Biochemist: The target is a polymerase nucleotidyl transferase domain-containing protein from Thermaceae, possibly just one domain of it: MTRVFRFDPKARLKEVAEAARALGERPEVLAVVLFGSLARGEATAFSDADLLVLLRETPLPFPERLVRYRPEGVRRVEVFPYTLSEALEGLKGGFGVVPAALREGRVLFEREGAWEALRRLA

The starting binder is a nanobody, numbered straight along its chain: EVQLVESGGGLVQTGGSLRLSCTASGSLSRFSGLGWYRQVPGTQYELVAGIVGDWATTYEDSVKGRFTISRDNAKNTLYLQMNSLKPEDTGMYYCAGWDAETDEDSWGQGTQVTVSS

Here is the predicted structure of the unmutated complex.
């Protein structure tokens, strides 16, 4: 075994930000927010990048959204593709994906001020 | 800077209705997010109802089904229709919004709602 393993958080963030920009090319995507360990600066080489993908209203069931909004060409990304209405409902309770993204999230893409408007309501 | 002014508060009996209005001095459409907040003396502010864009609404659990938030951009006015009022709904009601162009929050001065038994 001759390889030296090294994790570069800046290169990982750049990779994830490029994936977020690509998702944002879709007009129904209102925001892409990185949260979790990578957003907190606590990531390792094995950590997932957790992305909240904020959507306009959609009739798609959640399993179909997971397929549609999974970024290609990047590994270890978990997507949470919620509509704006679902994210507003998720403000309650203080736990879960939306509260976590509000506390620690790093906005990688935003359209129409949608995520900031939601944050300012909370 | 756009100013927000509330009206429509007052004294009402349990089971009654009120309609609160919040009028913007400029264009209401500058606010991507708008909300009605209330404060009962000795408590923190709570979001009673919020709206993002023209469609996405949220309500505090105790008012869901009784209160309706709406916005009329042509009249520069945000509304809160309050039905089936209870004494617990008593408090000072504020409208507030985030102005995306200035990146500042705007708050009204408040309107009192008092629900008697």
């Amino acid at each position: 075994m001759t390889r030296v393993f090294r994790f570069d958080p800046k290169a990982r963030l750049k990779e994830v930000a490029e994936a977020a920009r690509a998702l944002g090319e879709r007009p129904e995507v209102l925001a892409v927010v990185l949260f979790g360990s990578l957003a907190r600066g606590e990531a390792t080489a094995f950590s997932d990048a957790d992305l909240l993908v904020l959507l306009r209203e959609t009739p798609l069931p959640f399993p179909e959204r997971l397929v549609r909004y999974r970024p290609e060409g990047v590994r270890r990304v978990e997507v949470f593709p919620y509509t704006l209405s679902e994210a507003l409902e998720g403000l309650k309770g203080g736990f879960g994906v939306v509260p976590a993204a509000l506390r620690e999230g790093r906005v990688l893409f935003e359209r129409e001020g949608a995520w900031e408007a939601l944050r300012r309501l909370a | 800077e756009v100013q927000l002014v509330e009206s429509g508060g007052g004294l009402v009996q349990t089971g009654g209705s009120l309609r609160l209005s919040c009028t913007a001095s400029g264009s209401l459409s500058r606010f991507s997010g708008l909300g009605w907040y209330r404060q009962v003396p000795g408590t923190q502010y709570e979001l009673v109802a919020g709206i993002v864009g023209d469609w996405a609404t949220t309500y505090e659990d105790s008012v869901k089904g009784r209160f309706t938030i709406s916005r009329d951009n042509a009249k520069n006015t945000l509304y809160l229709q309050m039905n089936s009022l209870k004494p617990e709904d008593t408090g000072m009601y504020y409208c507030a919004g985030w102005d995306a162009e200035t990146d500042e929050d705007s708050w009204g001065q408040g309107t009192q709602v008092t629900v008697s038994s």

Where do they meet?

Structural biologist: The target's site includes helical residues L84, L88, A117, R120 and L121, with E57 and E112 in nearby loops. The nanobody approaches with its three CDR loops and part of its framework. Nothing here is measured in a lab; structures and outcomes alike are computed. Each variant is compared with the baseline, the best design up to that point.

Biochemist: How would you characterise the impact of T to N at binder position 57 on the bound state?

Structural biologist: It is predicted to be greatly destabilised. The binder's T57, in CDR2, only grazes the target's L88, yet with asparagine there is no reliable placement of the binder. So small a contact doesn't explain that; perhaps the branched threonine helps shape CDR2.

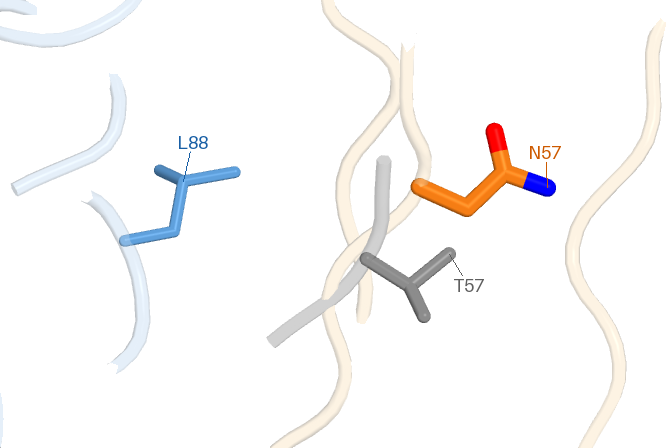
T to N at binder position 57 near target L88, with the old side chain gray, the new one orange and target residues blue. Only one of the repeated predictions is pictured each time, with dashes for its possible hydrogen bonds; some don't hold up in repeat predictions, and the text doesn't count them.

Biochemist: Would G to Y at position 50, together with T to W at 57, improve on the baseline?

Structural biologist: No, a large predicted setback. In CDR2, G50 just brushes the target's L121, as T57 does its L88. With both aromatic rings added, the model finds no convincing complex. Crowding is plausible, but neither swap can be blamed individually.

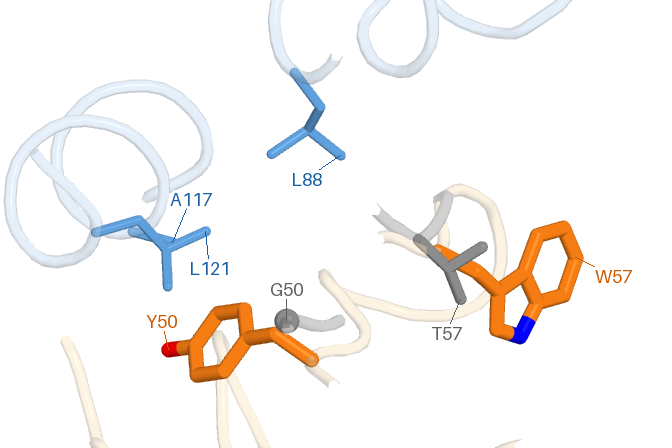
G to Y at 50 and T to W at 57, with target L88, A117 and L121.

Biochemist: Would G to L at position 53 leave the nanobody binding any differently?

Structural biologist: Yes, it is predicted to bind far more strongly. This CDR2 glycine has no lasting contact with the target, whereas leucine nestles against the target's L30, L84 and E112. It probably fills an empty spot and shields the two target leucines from water. The baseline now carries L53.

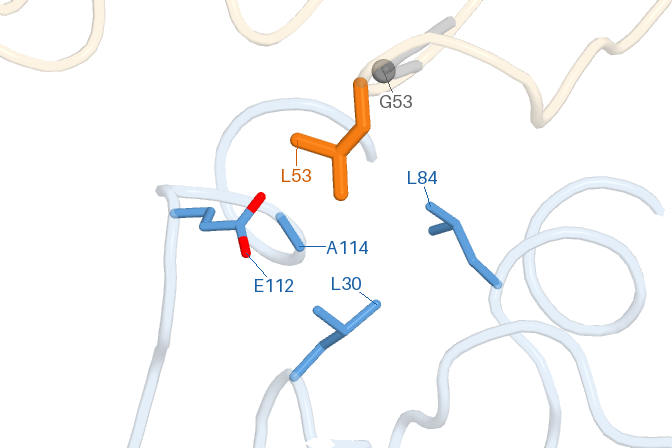
G to L at 53, with target L30, L84, E112 and A114.

Biochemist: What does V to F at position 52 do to the bound state?

Structural biologist: It destabilises it severely, in the prediction. The binder's V52, also in CDR2, sits among the target's L84, L88, A117 and L121, and phenylalanine leaves no trustworthy binding mode. The ring suits such greasy neighbours chemically, so I suspect it is too big.

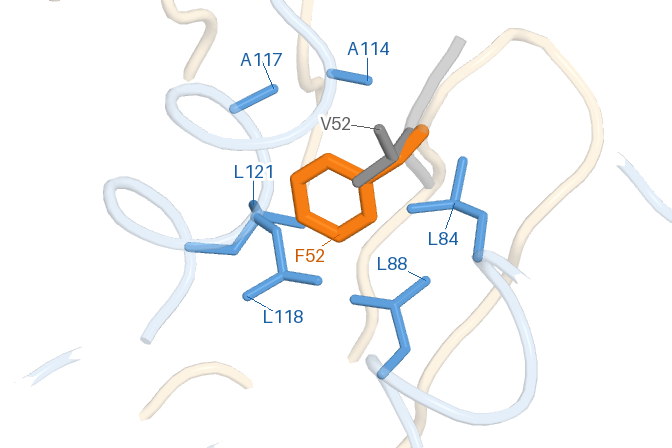
V to F at 52, laid onto the baseline's pose, with target L84, L88, A117 and L121.

Biochemist: Would the variant with G to F at position 50 be an improvement?

Structural biologist: No, the model calls it a setback. Phenylalanine turns glycine's faint touch on the target's L121 into real packing, and the binder's S32 gains contact with target G113. However, framework K64 loses its salt bridge to target E89. The ring may shift the binder, costing more than the new contacts return.

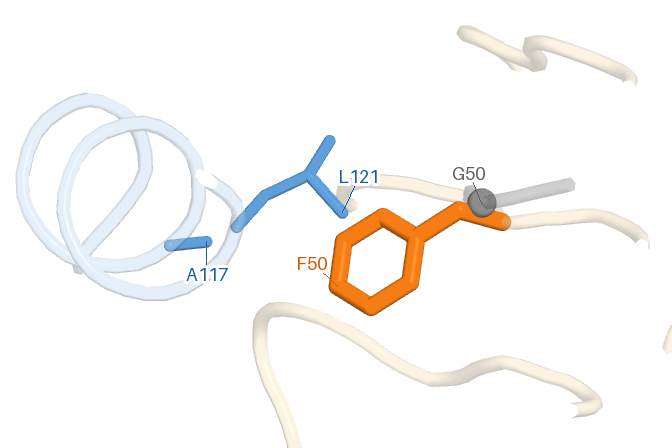
G to F at 50, with target A117 and L121.

Biochemist: Would V to A at position 52 change how it binds?

Structural biologist: Yes, binding is expected to be far weaker, and the binder no longer docks convincingly. Alanine presumably cannot fill valine's place among the target's L84, L88, A117 and L121. With both a larger and a smaller side chain faring badly, this looks like a closely fitted pocket.

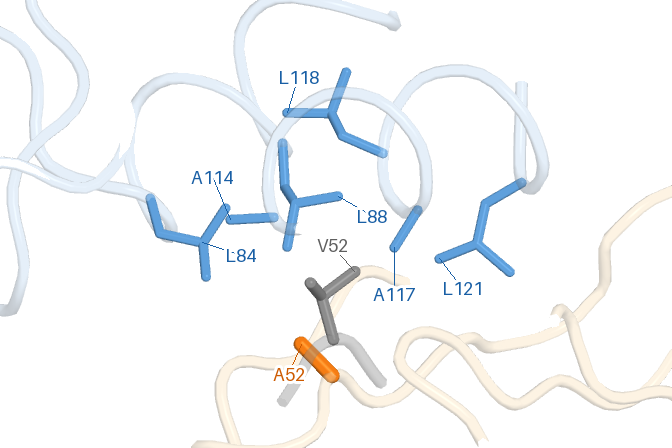
V to A at 52, laid onto the baseline's pose, with target L84, L88, A117 and L121.

Biochemist: How does L to N at position 53 affect the complex?

Structural biologist: The modelled complex is strongly destabilised. Asparagine makes a hydrogen bond to the target's E112, but gives up leucine's packing against that residue and the target's L30 and L84. The two side chains are similar in size, which suggests that nonpolar surface is what counts here.

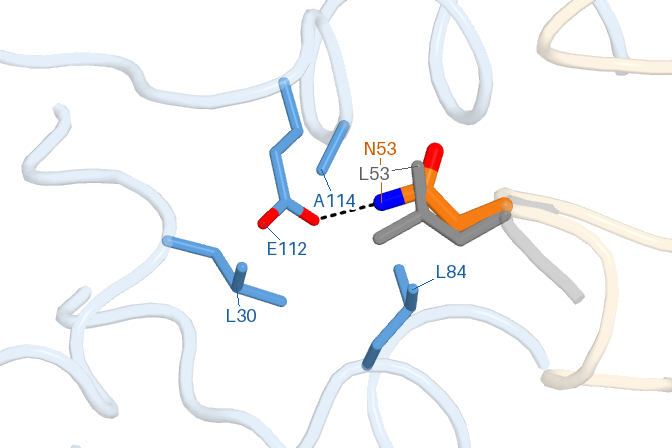
L to N at 53, with target L30, L84, E112 and A114.

Biochemist: Would we gain from Y to W at position 59 plus D to N at 105?

Structural biologist: No, that is a predicted step back. In CDR2, the backbone of Y59 hydrogen-bonds to the target's K92, which tryptophan hardly reaches. In CDR3, D105 forms a salt bridge with the target's R120, which neutral asparagine only skims. The bridge from binder K64 to target E89 goes too. Losing these polar links probably hurts, though I can't divide the cost between the swaps.

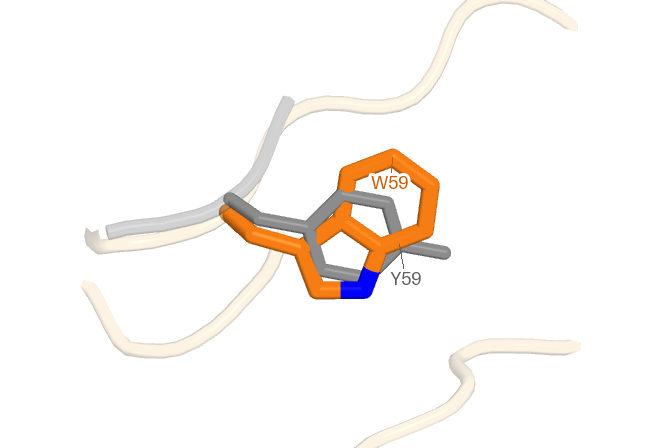
Y to W at 59, with no target residue close enough to be drawn.

Biochemist: Would binding differ with A to Y at position 56?

Structural biologist: Yes, it is computed to be much weaker. This CDR2 alanine rests against the target's L84, and with tyrosine no dependable pose emerges. A methyl group lying directly on a target helix may mark a gap too narrow for a ring.

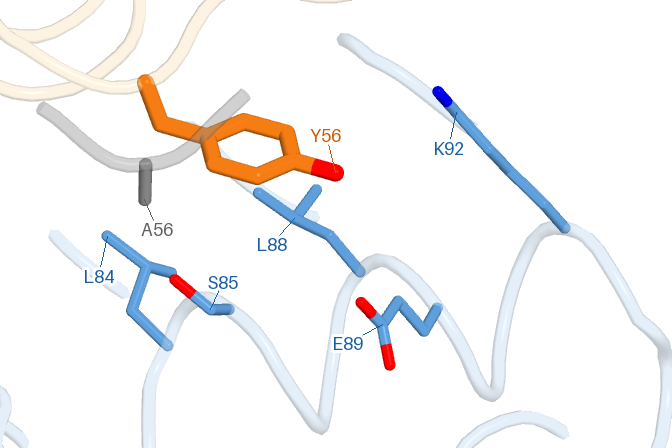
A to Y at 56, with target L84, S85, L88, E89 and K92.

Biochemist: What is the impact of W to Y at position 55 on the bound state?

Structural biologist: It is predicted to be stabilised. The CDR2 tryptophan lies against the target's L30, R56, E57 and L84 and hydrogen-bonds to that E57. Tyrosine keeps only the packing with E57 and L84. The contacts therefore don't explain the gain, though a smaller ring might let the loop settle more comfortably. Y55 joins L53 in the baseline.

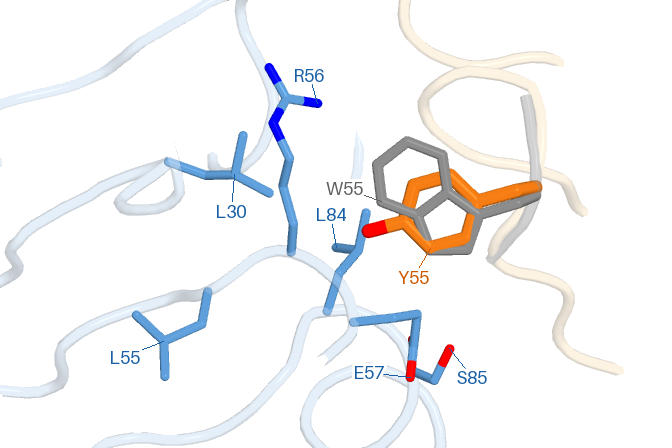
W to Y at 55, with target L30, R56, E57 and L84.

Biochemist: Would R to S at position 30, combined with S to R at 32, give us a better binder?

Structural biologist: Yes, a predicted improvement. Both are in CDR1. Binder position 30 has no persistent target contact either way, and R32 hydrogen-bonds to the backbone of the target's E112, as serine does. Framework Y37 regains a hydrogen bond to the backbone of target L121. Moving a positive charge towards an acidic part of the target may help, but neither swap can claim the credit alone. Both enter the baseline.

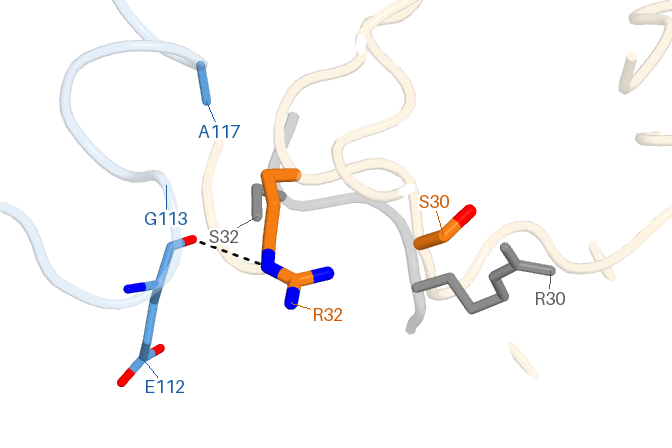
R to S at 30 and S to R at 32, with target E112, G113 and A117.

Biochemist: Would Y to F at position 55, along with A to M at 56, alter binding?

Structural biologist: Yes, the model has it binding far more weakly. Phenylalanine, lacking the hydroxyl, keeps the target's L84 but loses its E57. Methionine extends alanine's contact from target L84 to S85 and L88, while the binder's V52 parts from target A117. The longer side chain may prop CDR2 away from the surface, although the missing hydroxyl could matter as well.

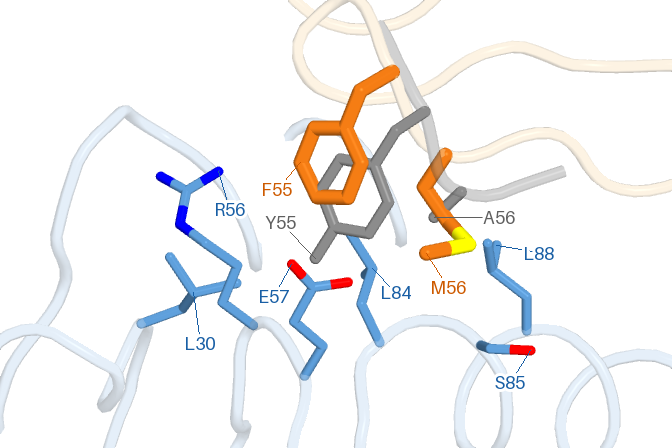
Y to F at 55 and A to M at 56, with target E57, L84, S85 and L88.

Biochemist: How does the bound state respond to D to E at position 105?

Structural biologist: It is essentially unaltered in the prediction. Either acid forms the salt bridge to the target's R120, whose long, flexible side chain can probably accommodate the extra methylene. The baseline keeps D105.

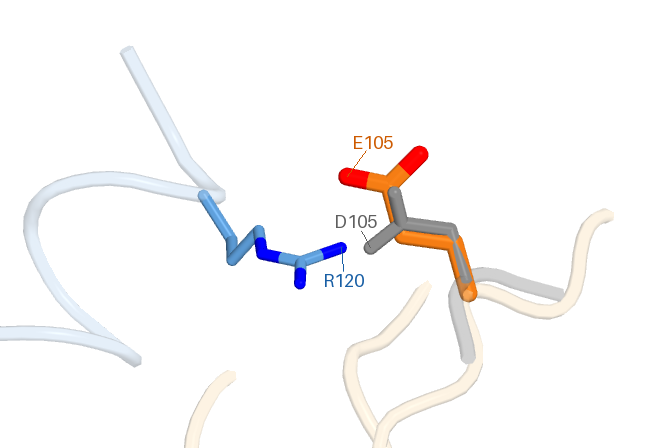
D to E at 105, with target R120.

Biochemist: Would the variant with G to L at position 50 beat the baseline?

Structural biologist: No, it is a lateral change in the model. Leucine presses against the target's L121, which glycine scarcely meets, and the binder's V52 picks up target A114. But framework L47 loses its own contact with that L121, so one leucine seems merely to replace another. G50 stays.

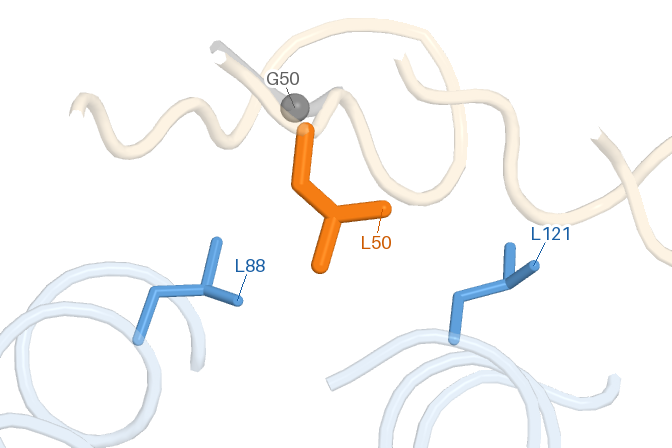
G to L at 50, with target L88 and L121.

Biochemist: Would R to T at position 32 make any difference to binding?

Structural biologist: Yes, it is expected to bind more weakly. Threonine lies against the target's A117 instead of hydrogen-bonding to the backbone of its E112, and the binder's L53 loses touch with target A114. Serine and arginine both make that hydrogen bond, so it may help position the neighbouring CDR2.

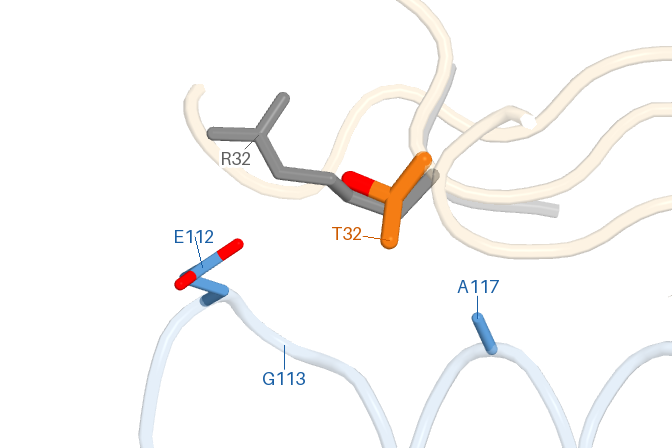
R to T at 32, with target E112, G113 and A117.

Biochemist: How would you describe the effect of A to W at position 56 on the complex?

Structural biologist: A large predicted destabilisation. Tryptophan keeps alanine's contact with the target's L84 and adds its E57. Meanwhile the binder's V52 loses target A117, and L53 loses target L30 and L84. The bulky ring appears to lever those residues out of their seats.

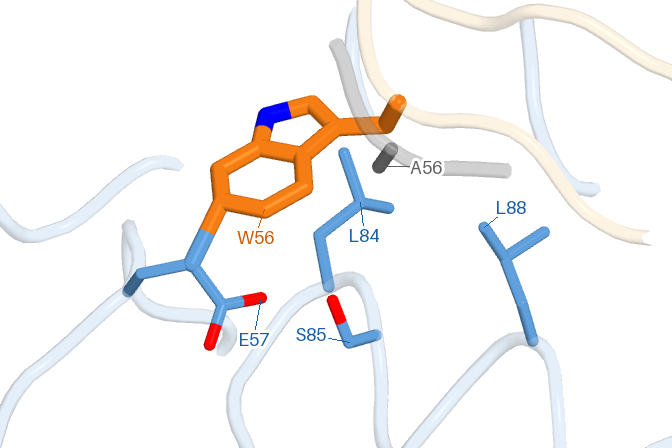
A to W at 56, with target E57, L84, S85 and L88.

Biochemist: Would taking A to V at position 56 improve matters?

Structural biologist: No, a computed setback, though milder than with tryptophan. Valine reaches the target's S85 and L88 as well as L84, but the binder's Y55 comes away from target E57 and L84, and V52 from target A117. Even a modest increase in size seems to displace the neighbours.

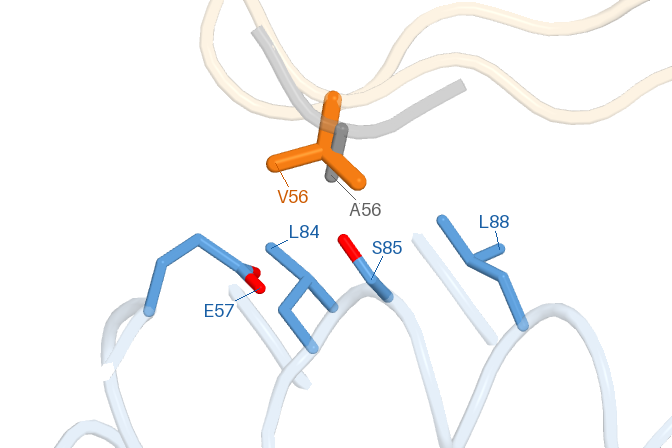
A to V at 56, with target E57, L84, S85 and L88.

Biochemist: Would L to I at position 34 leave it binding any differently?

Structural biologist: No, essentially no differently, as predicted by the model. Either side chain at this CDR1 position makes only glancing contact with the target's L121, so exchanging the isomers changes little at the interface. L34 stays.

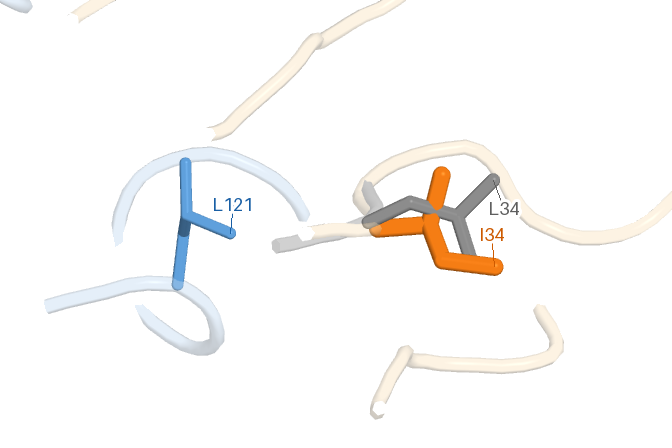
L to I at 34, with target L121.

Biochemist: Which design comes out best overall?

Structural biologist: The one with R to S at 30, S to R at 32, G to L at 53 and W to Y at 55. It is predicted to bind far better than the start, with a confidently modelled interface. Its sequence is: EVQLVESGGGLVQTGGSLRLSCTASGSLSSFRGLGWYRQVPGTQYELVAGIVLDYATTYEDSVKGRFTISRDNAKNTLYLQMNSLKPEDTGMYYCAGWDAETDEDSWGQGTQVTVSS

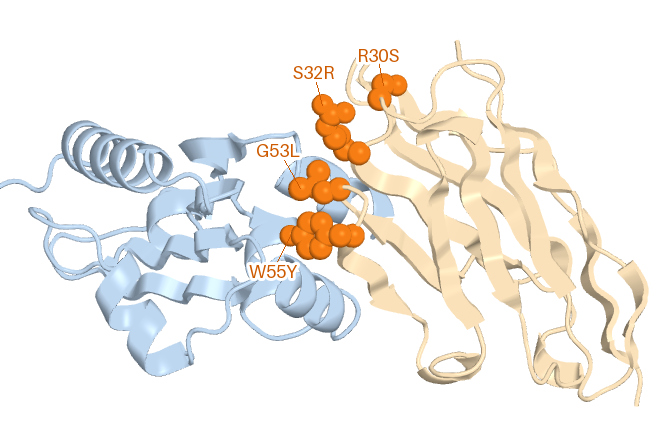
The whole final complex, with the target pale blue, the binder pale orange and the side chains that differ from the start as orange spheres.

Biochemist: So what does this target want from a binder?

Structural biologist: The predictions favor a closely fitted, nonpolar CDR2. That means valine at 52 among the target's L84, L88, A117 and L121, leucine at 53 against its L30 and L84, and a small alanine at 56. Tyrosine is preferred to tryptophan at 55, and threonine to asparagine at 57.

Around that core, they favor arginine at 32, hydrogen-bonded to the backbone of target E112 and accompanied by serine at 30. Either acid serves at 105, opposite target R120. The binder's W98 and D103 also engage R120, its Y37 and L47 meet target L121, its T58 meets target L88, and its K64 pairs with target E89, though no variant tests these directly.

The predictions argue against resizing position 52, a polar side chain or glycine at 53, anything bulkier than alanine at 56, and an aromatic ring at 50. Added contacts seem to pay when they fill empty space without dislodging those already there.